Engineer: The target is a bacterial TonB C-terminal domain-containing protein.

Target sequence: MFSDARYDAAYLHNPEPPYPPMSKKMRETGRVTLRVFVLASGSAGKVEIKNSSGFARLDESARTTVLEKWRFVPARRGNENVDAWVNLSVSFNLRS

Starting minibinder: DDYDVDIEVEFEGLGAGADPDEVLFQALQVYLAQARRSRAAAIRAKRRIYRAFRRNLGPETAERYWRRFMREIEELQ

Folding the sequences together gives this model.
Amino acid sequence: MFSDARYDAAYLHNPEPPYPPMSKKMRETGRVTLRVFVLASGSAGKVEIKNSSGFARLDESARTTVLEKWRFVPARRGNENVDAWVNLSVSFNLRS
Amino acid sequence: DDYDVDIEVEFEGLGAGADPDEVLFQALQVYLAQARRSRAAAIRAKRRIYRAFRRNLGPETAERYWRRFMREIEELQ
Repeated sequence: MFSDARYDAAYLHNPEPPYPPMSKKMRETGRVTLRVFVLASGSAGKVEIKNSSGFARLDESARTTVLEKWRFVPARRGNENVDAWVNLSVSFNLRS
Repeated sequence: DDYDVDIEVEFEGLGAGADPDEVLFQALQVYLAQARRSRAAAIRAKRRIYRAFRRNLGPETAERYWRRFMREIEELQ
């Protein structure tokens, strides 16, 4: 009947990358910048690390979560969805 | 040990002569990443996006694409 697919695709279902438990133990923090190839379907077709956080565990948490779990509103050209790149950054912070 | 994970989408690579459709695409991603965090973050994102439209597009194009952006985010609510 009436469906709100935009709630499913946009922002209600994109989980935060998990803060890796060992990174919390080791007090690792940082910001990773990802270059994401958003497909016309709204899925991430490729996720590349553009700038590392300095910690592989943080980088991989961000990269794999976006690649595997995230959905995007795709780019449009006229009335057609098209593939496009977007850069996003994920900051892992500890509160003191 | 408390922590957070903060997500930002970047307007990197935009400049004079930017493709307005690409600017709109990036603006939507910026907004959606912030809106899921809080209403305050969404409001700050709108201000940043408006400035980006004005800076990277001609005045008439910026106003036209701003109206499209506002319509788009209202439809996603």

Analyst: Every structure and every shift in binding here is predicted, not measured.

Engineer: Is complex formation favoured or disfavoured by Asp2→Leu/Glu10→Lys in the binder?

Analyst: Strongly disfavoured, in the prediction. Binder Asp2 and Glu10 make backbone hydrogen bonds to target Arg95 and Asn87, at opposite ends of the binder's first strand. The variant has no reliable placement on the target, so neither change can be singled out. The starting design remains the parent sequence.

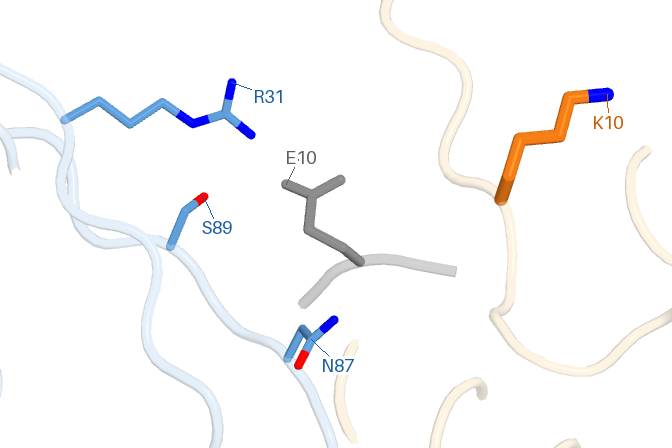
Glu10→Lys overlaid on the parent's pose near target Arg31, Asn87 and Ser89, with the old side chain gray, the new one orange and target residues blue. These views use one predicted model apiece and draw its polar contacts as dashes; a bond that most other predictions lack is treated as absent in the text.

Engineer: Quick check on Tyr3→Met/Asp4→Pro: gain, loss, or wash?

Analyst: A predicted loss, so both are dropped. Binder Tyr3 rests against target Tyr19, Lys24 and Leu94; methionine keeps only Leu94 of these and adds Arg27. Proline, which lacks a backbone NH, gives up Asp4's hydrogen bonds to target Asn93 and pairs with Arg95 as the binder shifts. Disturbed strand pairing may contribute.

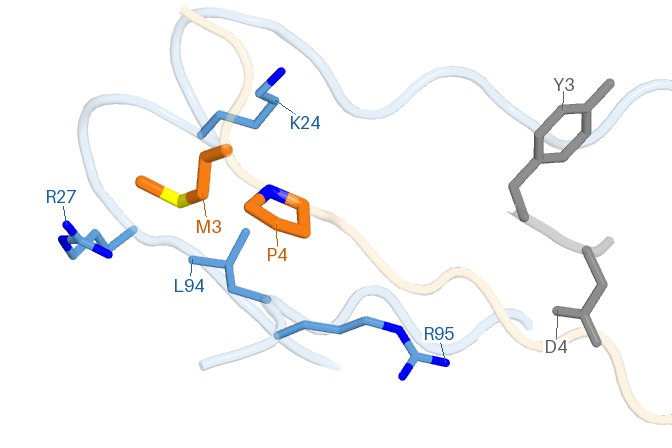
Tyr3→Met/Asp4→Pro near target Lys24, Arg27, Leu94 and Arg95, with the old binder overlaid on the new pose.

Engineer: Is binding lower or higher after Phe25→Ser/Leu76→Val?

Analyst: Much lower, as modelled, and the parent stays. Phe25, on the binder's first helix, covers a largely nonpolar patch of target Val38, Pro74, Ala75, Ala84 and Val86. Serine reaches only Ala75, and the binder moves. Leu76, on its third helix, only grazes the target, so the missing ring is the likelier cause.

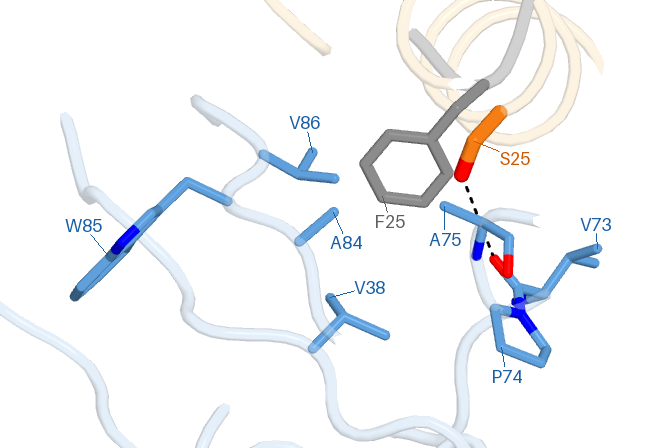
Phe25→Ser amid target Val38, Pro74, Ala75, Ala84 and Val86.

Engineer: Would Val5→Glu/Glu8→Ala bind any differently from the parent sequence?

Analyst: Yes, far more weakly by prediction, so it is discarded. In the binder's strand, Val5 touches target Phe92 and Glu8 pairs with the backbone of target Ser89. No dependable complex emerges for the variant; a charge beside that aromatic ring may be costly.

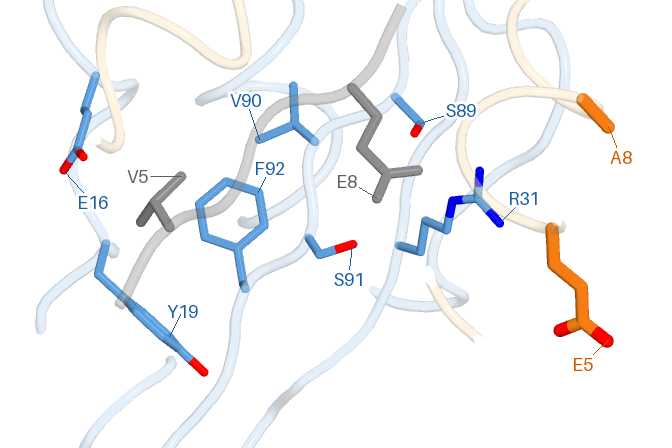
Val5→Glu/Glu8→Ala overlaid on the parent's pose near target Tyr19, Arg31, Ser89 and Phe92.

Engineer: How does binding shift, if at all, with Asp6→Glu/Phe25→Asp?

Analyst: Predicted binding shifts sharply downward, and neither is kept. The variant's position is uncertain. Binder Asp6 holds target Ser91 through its backbone, which glutamate could also do, so I suspect the carboxylate brought to Phe25's nonpolar patch.

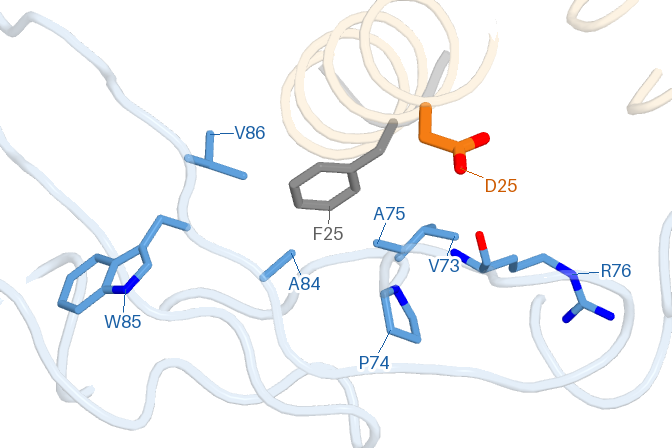
Phe25→Asp near target Val73, Pro74, Ala75 and Val86.

Engineer: Good or bad for binding: Asp2→Tyr/Val9→His?

Analyst: Very bad, as computed, so the parent stands. Binder Asp2 lies against target Arg95, and binder Val9 against target Leu88. Removing an acid beside arginine or making a nonpolar contact polar could each hurt, but there is no trustworthy pose to check.

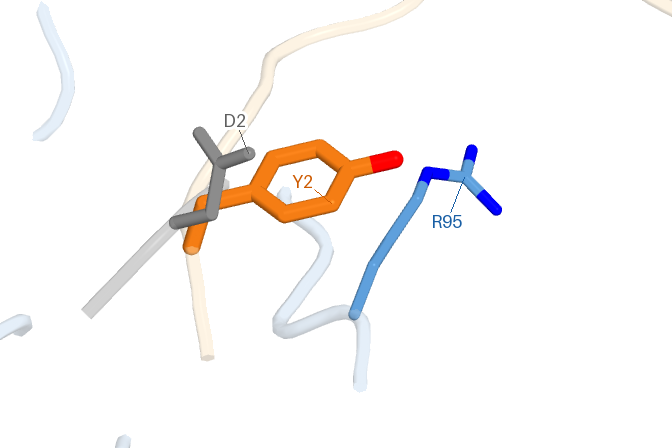
Asp2→Tyr beside target Arg95.

Engineer: Does Glu10→Lys/Leu32→Ile favour or disfavour the complex?

Analyst: It is predicted to disfavour it heavily, and is set aside. Binder Leu32 meets target Tyr11 and Val73 from the first helix, but the variant finds no convincing fit. Both steps containing Glu10→Lys end this way, which casts suspicion on the charge reversal without clearing isoleucine.

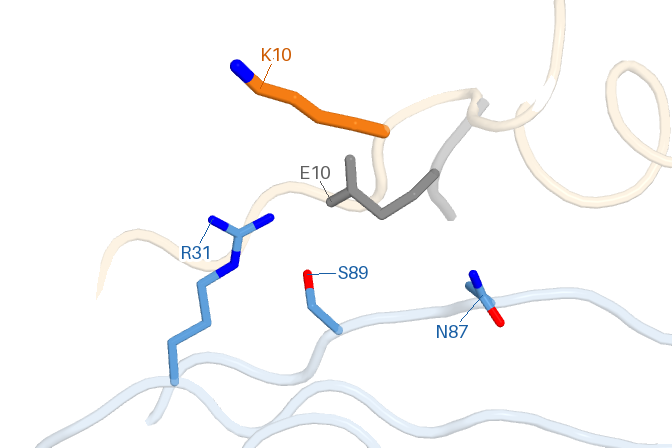
Glu10→Lys superimposed on the parent's pose, beside target Arg31, Asn87 and Ser89.

Engineer: Gain, loss, or wash for Glu12→Leu/Asp21→Glu/Phe25→Arg?

Analyst: A large predicted loss, with nothing retained. Binder Glu12 and Asp21 form salt bridges with target Lys50 and Arg77, respectively. Leucine cannot form one, and arginine brings charge to Phe25's patch. These are only plausible causes, since the variant cannot be placed reliably.

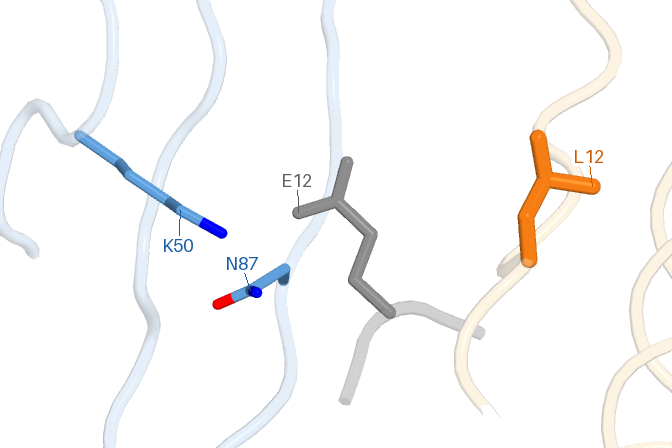
Glu12→Leu overlaid on the parent's pose near target Lys50 and Asn87.

Engineer: Does Ile7→Leu/Phe25→Met leave binding lower or higher?

Analyst: Far lower in the prediction, so the parent is unchanged. Binder residue 7 trades target Trp70 for Glu16, Pro17 and Val90, while Met25 keeps only target Ala75 and Val86. Hydrophobicity alone seems insufficient; the broad ring, isoleucine's strand-friendly branching, or both may matter.

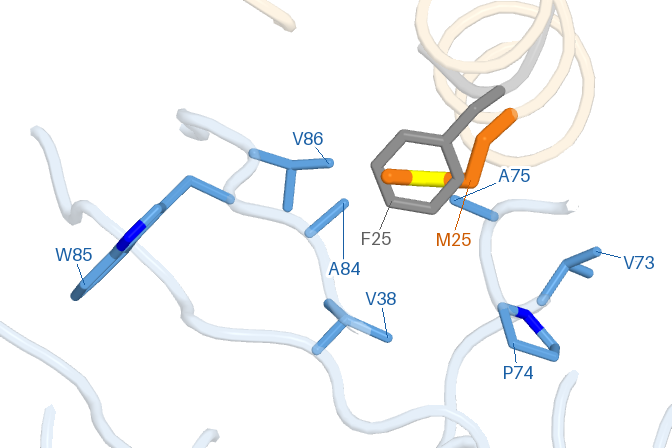
Phe25→Met amid target Val38, Pro74, Ala75, Ala84 and Val86.

Engineer: Would Asp6→Arg/Leu32→Phe hold the target any differently?

Analyst: Yes, more strongly, as modelled, and this becomes the parent sequence. Binder Arg6 preserves the backbone bond to target Ser91. Phe32 keeps leucine's contacts with target Tyr11 and Val73 and also reaches Leu12. Wider nonpolar coverage could explain the gain, though this step doesn't separate the changes.

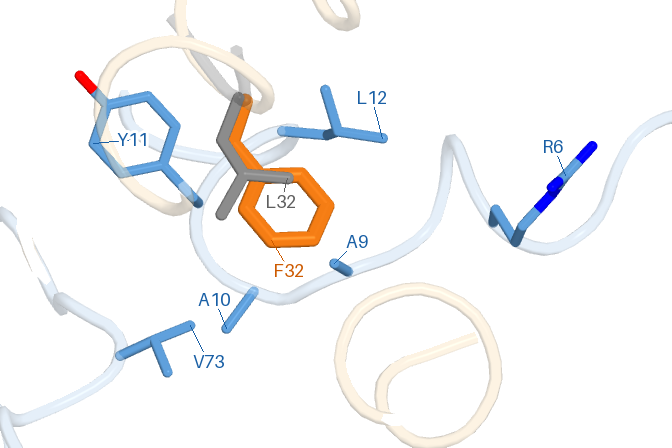
Leu32→Phe near target Tyr11, Leu12 and Val73.

Engineer: Which way, if any, does binding move with Glu12→Asp/Ala16→Pro/Gln29→Asn?

Analyst: Upward, by prediction, and all three carry forward. On the binder's first helix, Asn29 keeps glutamine's hydrogen bond to the backbone of target Val73, leaves Val86, and settles against Val73 and Tyr11, also hydrogen-bonding to the latter. Binder Asp12 loses the bridge to target Lys50, which therefore seems dispensable. Binder Pro16 makes no lasting contact but might stiffen its loop. The credit can't be divided.

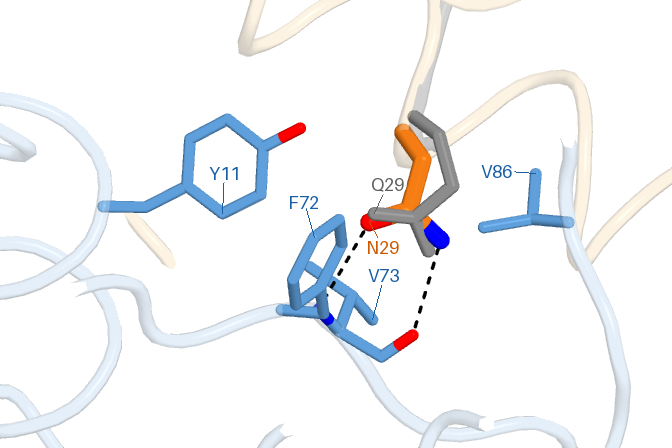
Gln29→Asn near target Tyr11, Phe72, Val73 and Val86.

Engineer: Is Val5→Ala/Asp19→Ala good or bad for binding?

Analyst: Predicted to be very bad, so both are rejected. In the current parent, binder Val5 touches target Tyr19 and Phe92; alanine reaches only Tyr19. Binder Asp19 loses its salt bridge to target Arg77, and so does binder Asp21. Lost packing and lost charge pairing may both count.

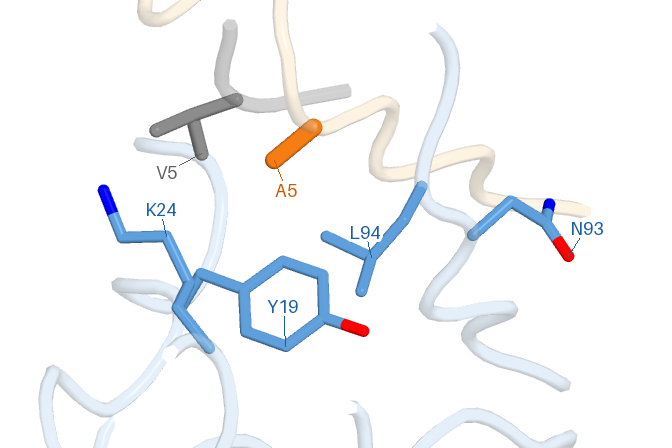
Val5→Ala near target Tyr19, Lys24, Asn93 and Leu94, with the old binder overlaid on the new pose.

Engineer: Is association favoured or disfavoured by Glu10→Tyr/Phe25→Ala/Arg36→His?

Analyst: Greatly disfavoured, as computed, and the parent holds. Binder Tyr10 lies on target Ser89 without the backbone bond to Asn87. Ala25 retains only target Ala75. On the same helix, His36 exchanges arginine's hydrogen bond to the backbone of target Asn14 for contacts with Tyr7, Tyr11 and Leu12. Any of these could contribute.

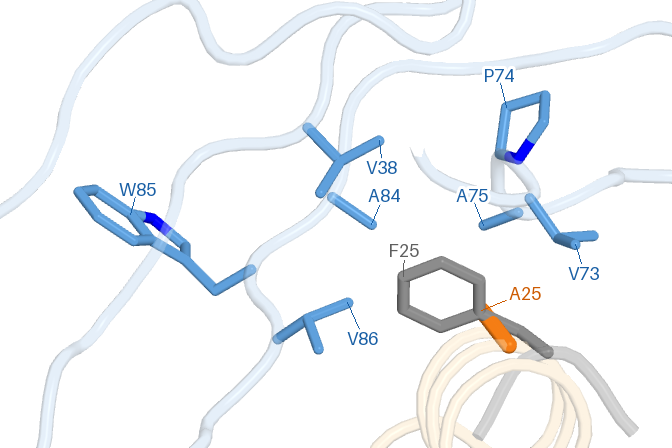
Phe25→Ala amid target Val38, Pro74, Ala75, Trp85 and Val86.

Engineer: What about Arg68→Glu/Leu76→Glu: gain, loss, or wash?

Analyst: A predicted wash, so the parent is kept. Both sit on the binder's third helix. Residue 68 has no persistent target contact either way, and residue 76 touches target Tyr7 as leucine or glutamate, suggesting a tolerant edge of the interface.

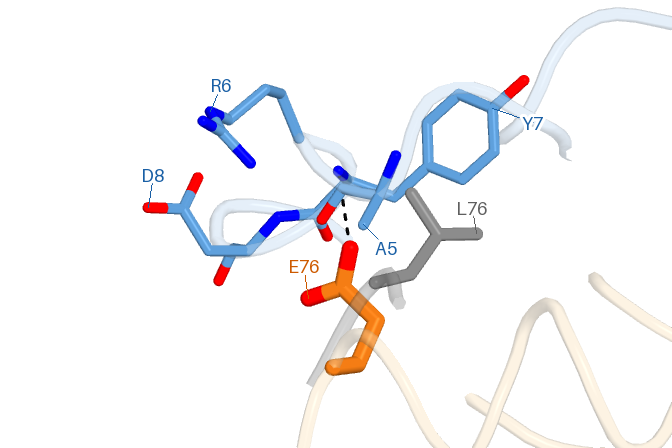
Leu76→Glu near target Arg6, Tyr7 and Asp8, with the old binder overlaid on the new pose.

Engineer: Is binding lower or higher with Glu22→Ile/Glu75→Arg?

Analyst: Higher, in the prediction, and both join the parent sequence. Their own contacts don't explain it. Binder residue 22 goes from brushing target Trp85 to brushing Ala84, while residue 75 leaves the target's N-terminus for a spot near the like-charged target Arg76. The benefit may be indirect: binder Val9 gains contact with target Leu88, binder Phe25 with target Val73, and binder Leu76 makes a backbone hydrogen bond to target Tyr11.

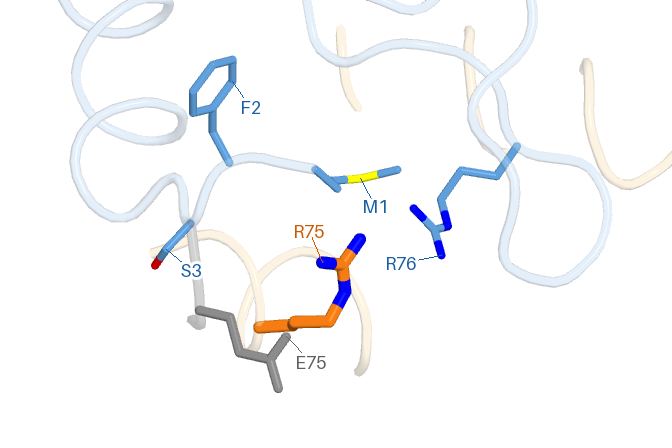
Glu75→Arg near target Met1, Phe2, Ser3 and Arg76.

Engineer: Would Tyr3→Asp/Asp12→Pro/Arg75→Ile bind differently from that parent?

Analyst: Yes, it is expected to bind more weakly, and isn't adopted. Binder Asp3 still meets target Tyr19 and Lys24, even forming a salt bridge with the lysine, but loses Leu94. Binder Pro12 and Ile75 make no stable contact, and binder Glu10 loses a hydrogen bond to target Ser89. Better charge matching apparently doesn't offset the losses.

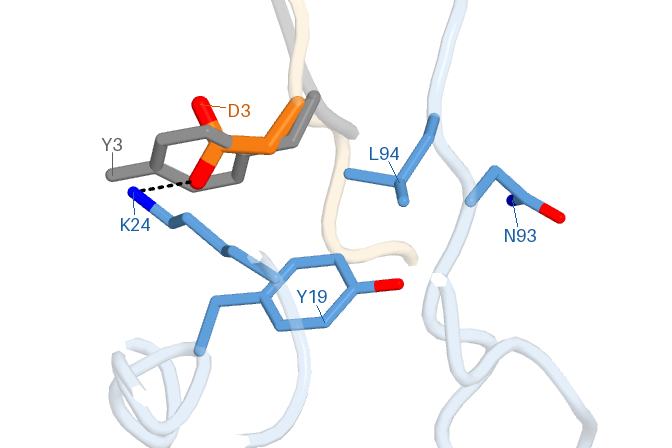
Tyr3→Asp near target Tyr19, Lys24, Asn93 and Leu94.

Engineer: How does binding shift, if at all, with Asp2→Glu/Asp4→Glu?

Analyst: Predicted binding is essentially unmoved, so the aspartates stay. Binder residues 2 and 4 keep their backbone bonds to target Arg95 and Asn93, respectively, and residue 4 keeps its salt bridge to Arg95. Either length of acid seems to serve.

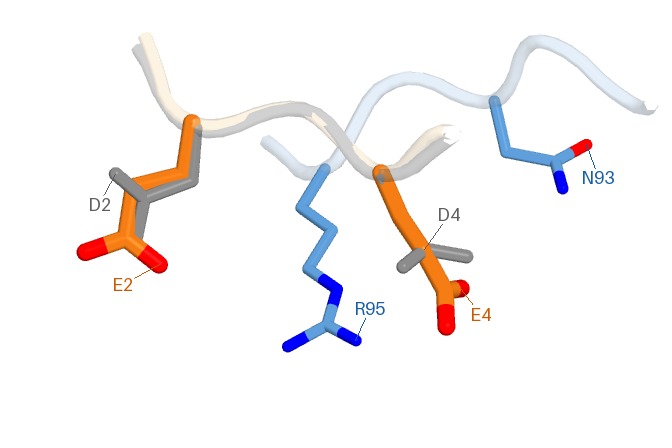
Asp2→Glu/Asp4→Glu beside target Asn93 and Arg95.

Engineer: Which design comes out best overall?

Analyst: The one carrying Asp6→Arg/Glu12→Asp/Ala16→Pro/Glu22→Ile/Gln29→Asn/Leu32→Phe/Glu75→Arg. It is predicted to bind far better than the start, with a confidently modelled interface.

Final sequence: DDYDVRIEVEFDGLGPGADPDIVLFQALNVYFAQARRSRAAAIRAKRRIYRAFRRNLGPETAERYWRRFMREIERLQ

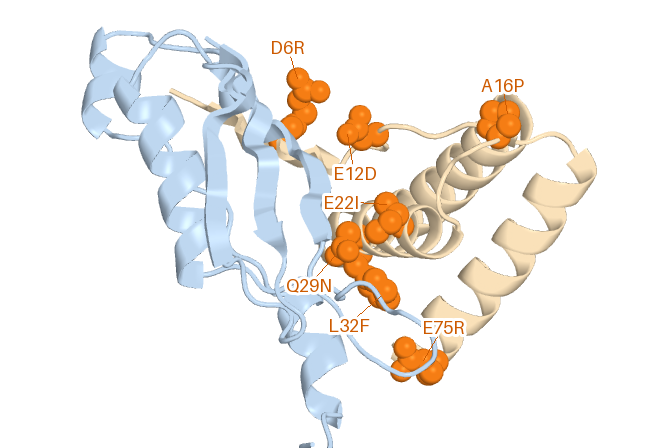
The whole final complex, with the target pale blue, the binder pale orange and side chains that differ from the start as orange spheres.

Engineer: What does this target want from a binder?

Analyst: The predictions favour a strand whose even positions, 2 through 10, pair by backbone with target Arg95, Asn93, Ser91, Ser89 and Asn87. Between them go packing side chains: aromatic Tyr3 against target Tyr19, Lys24 and Leu94, then branched, nonpolar Val5, Ile7 and Val9 against target Phe92, Trp70 and Leu88. Acids suit binder positions 2 and 4 near target Arg95, positions 19 and 21 near target Arg77, and position 10, which bridges to target Arg31 in the final model.

On the binder's first helix, they favour phenylalanine at 25, spread over the patch around target Pro74, Ala75 and Val86. Every variant replacing it fares far worse, though always with other changes present. The best design also has a small amide at 29 bonding to the backbone of target Val73, an aromatic ring at 32 over target Tyr11 and Leu12, and arginine at 36 reaching the backbone of target Asn14.

The predictions argue against losing the ring at binder position 3 or 25, shrinking or charging position 5, and placing proline at 4, histidine at 9 or lysine at 10. Since the changes always come in groups, each of these preferences is an inference.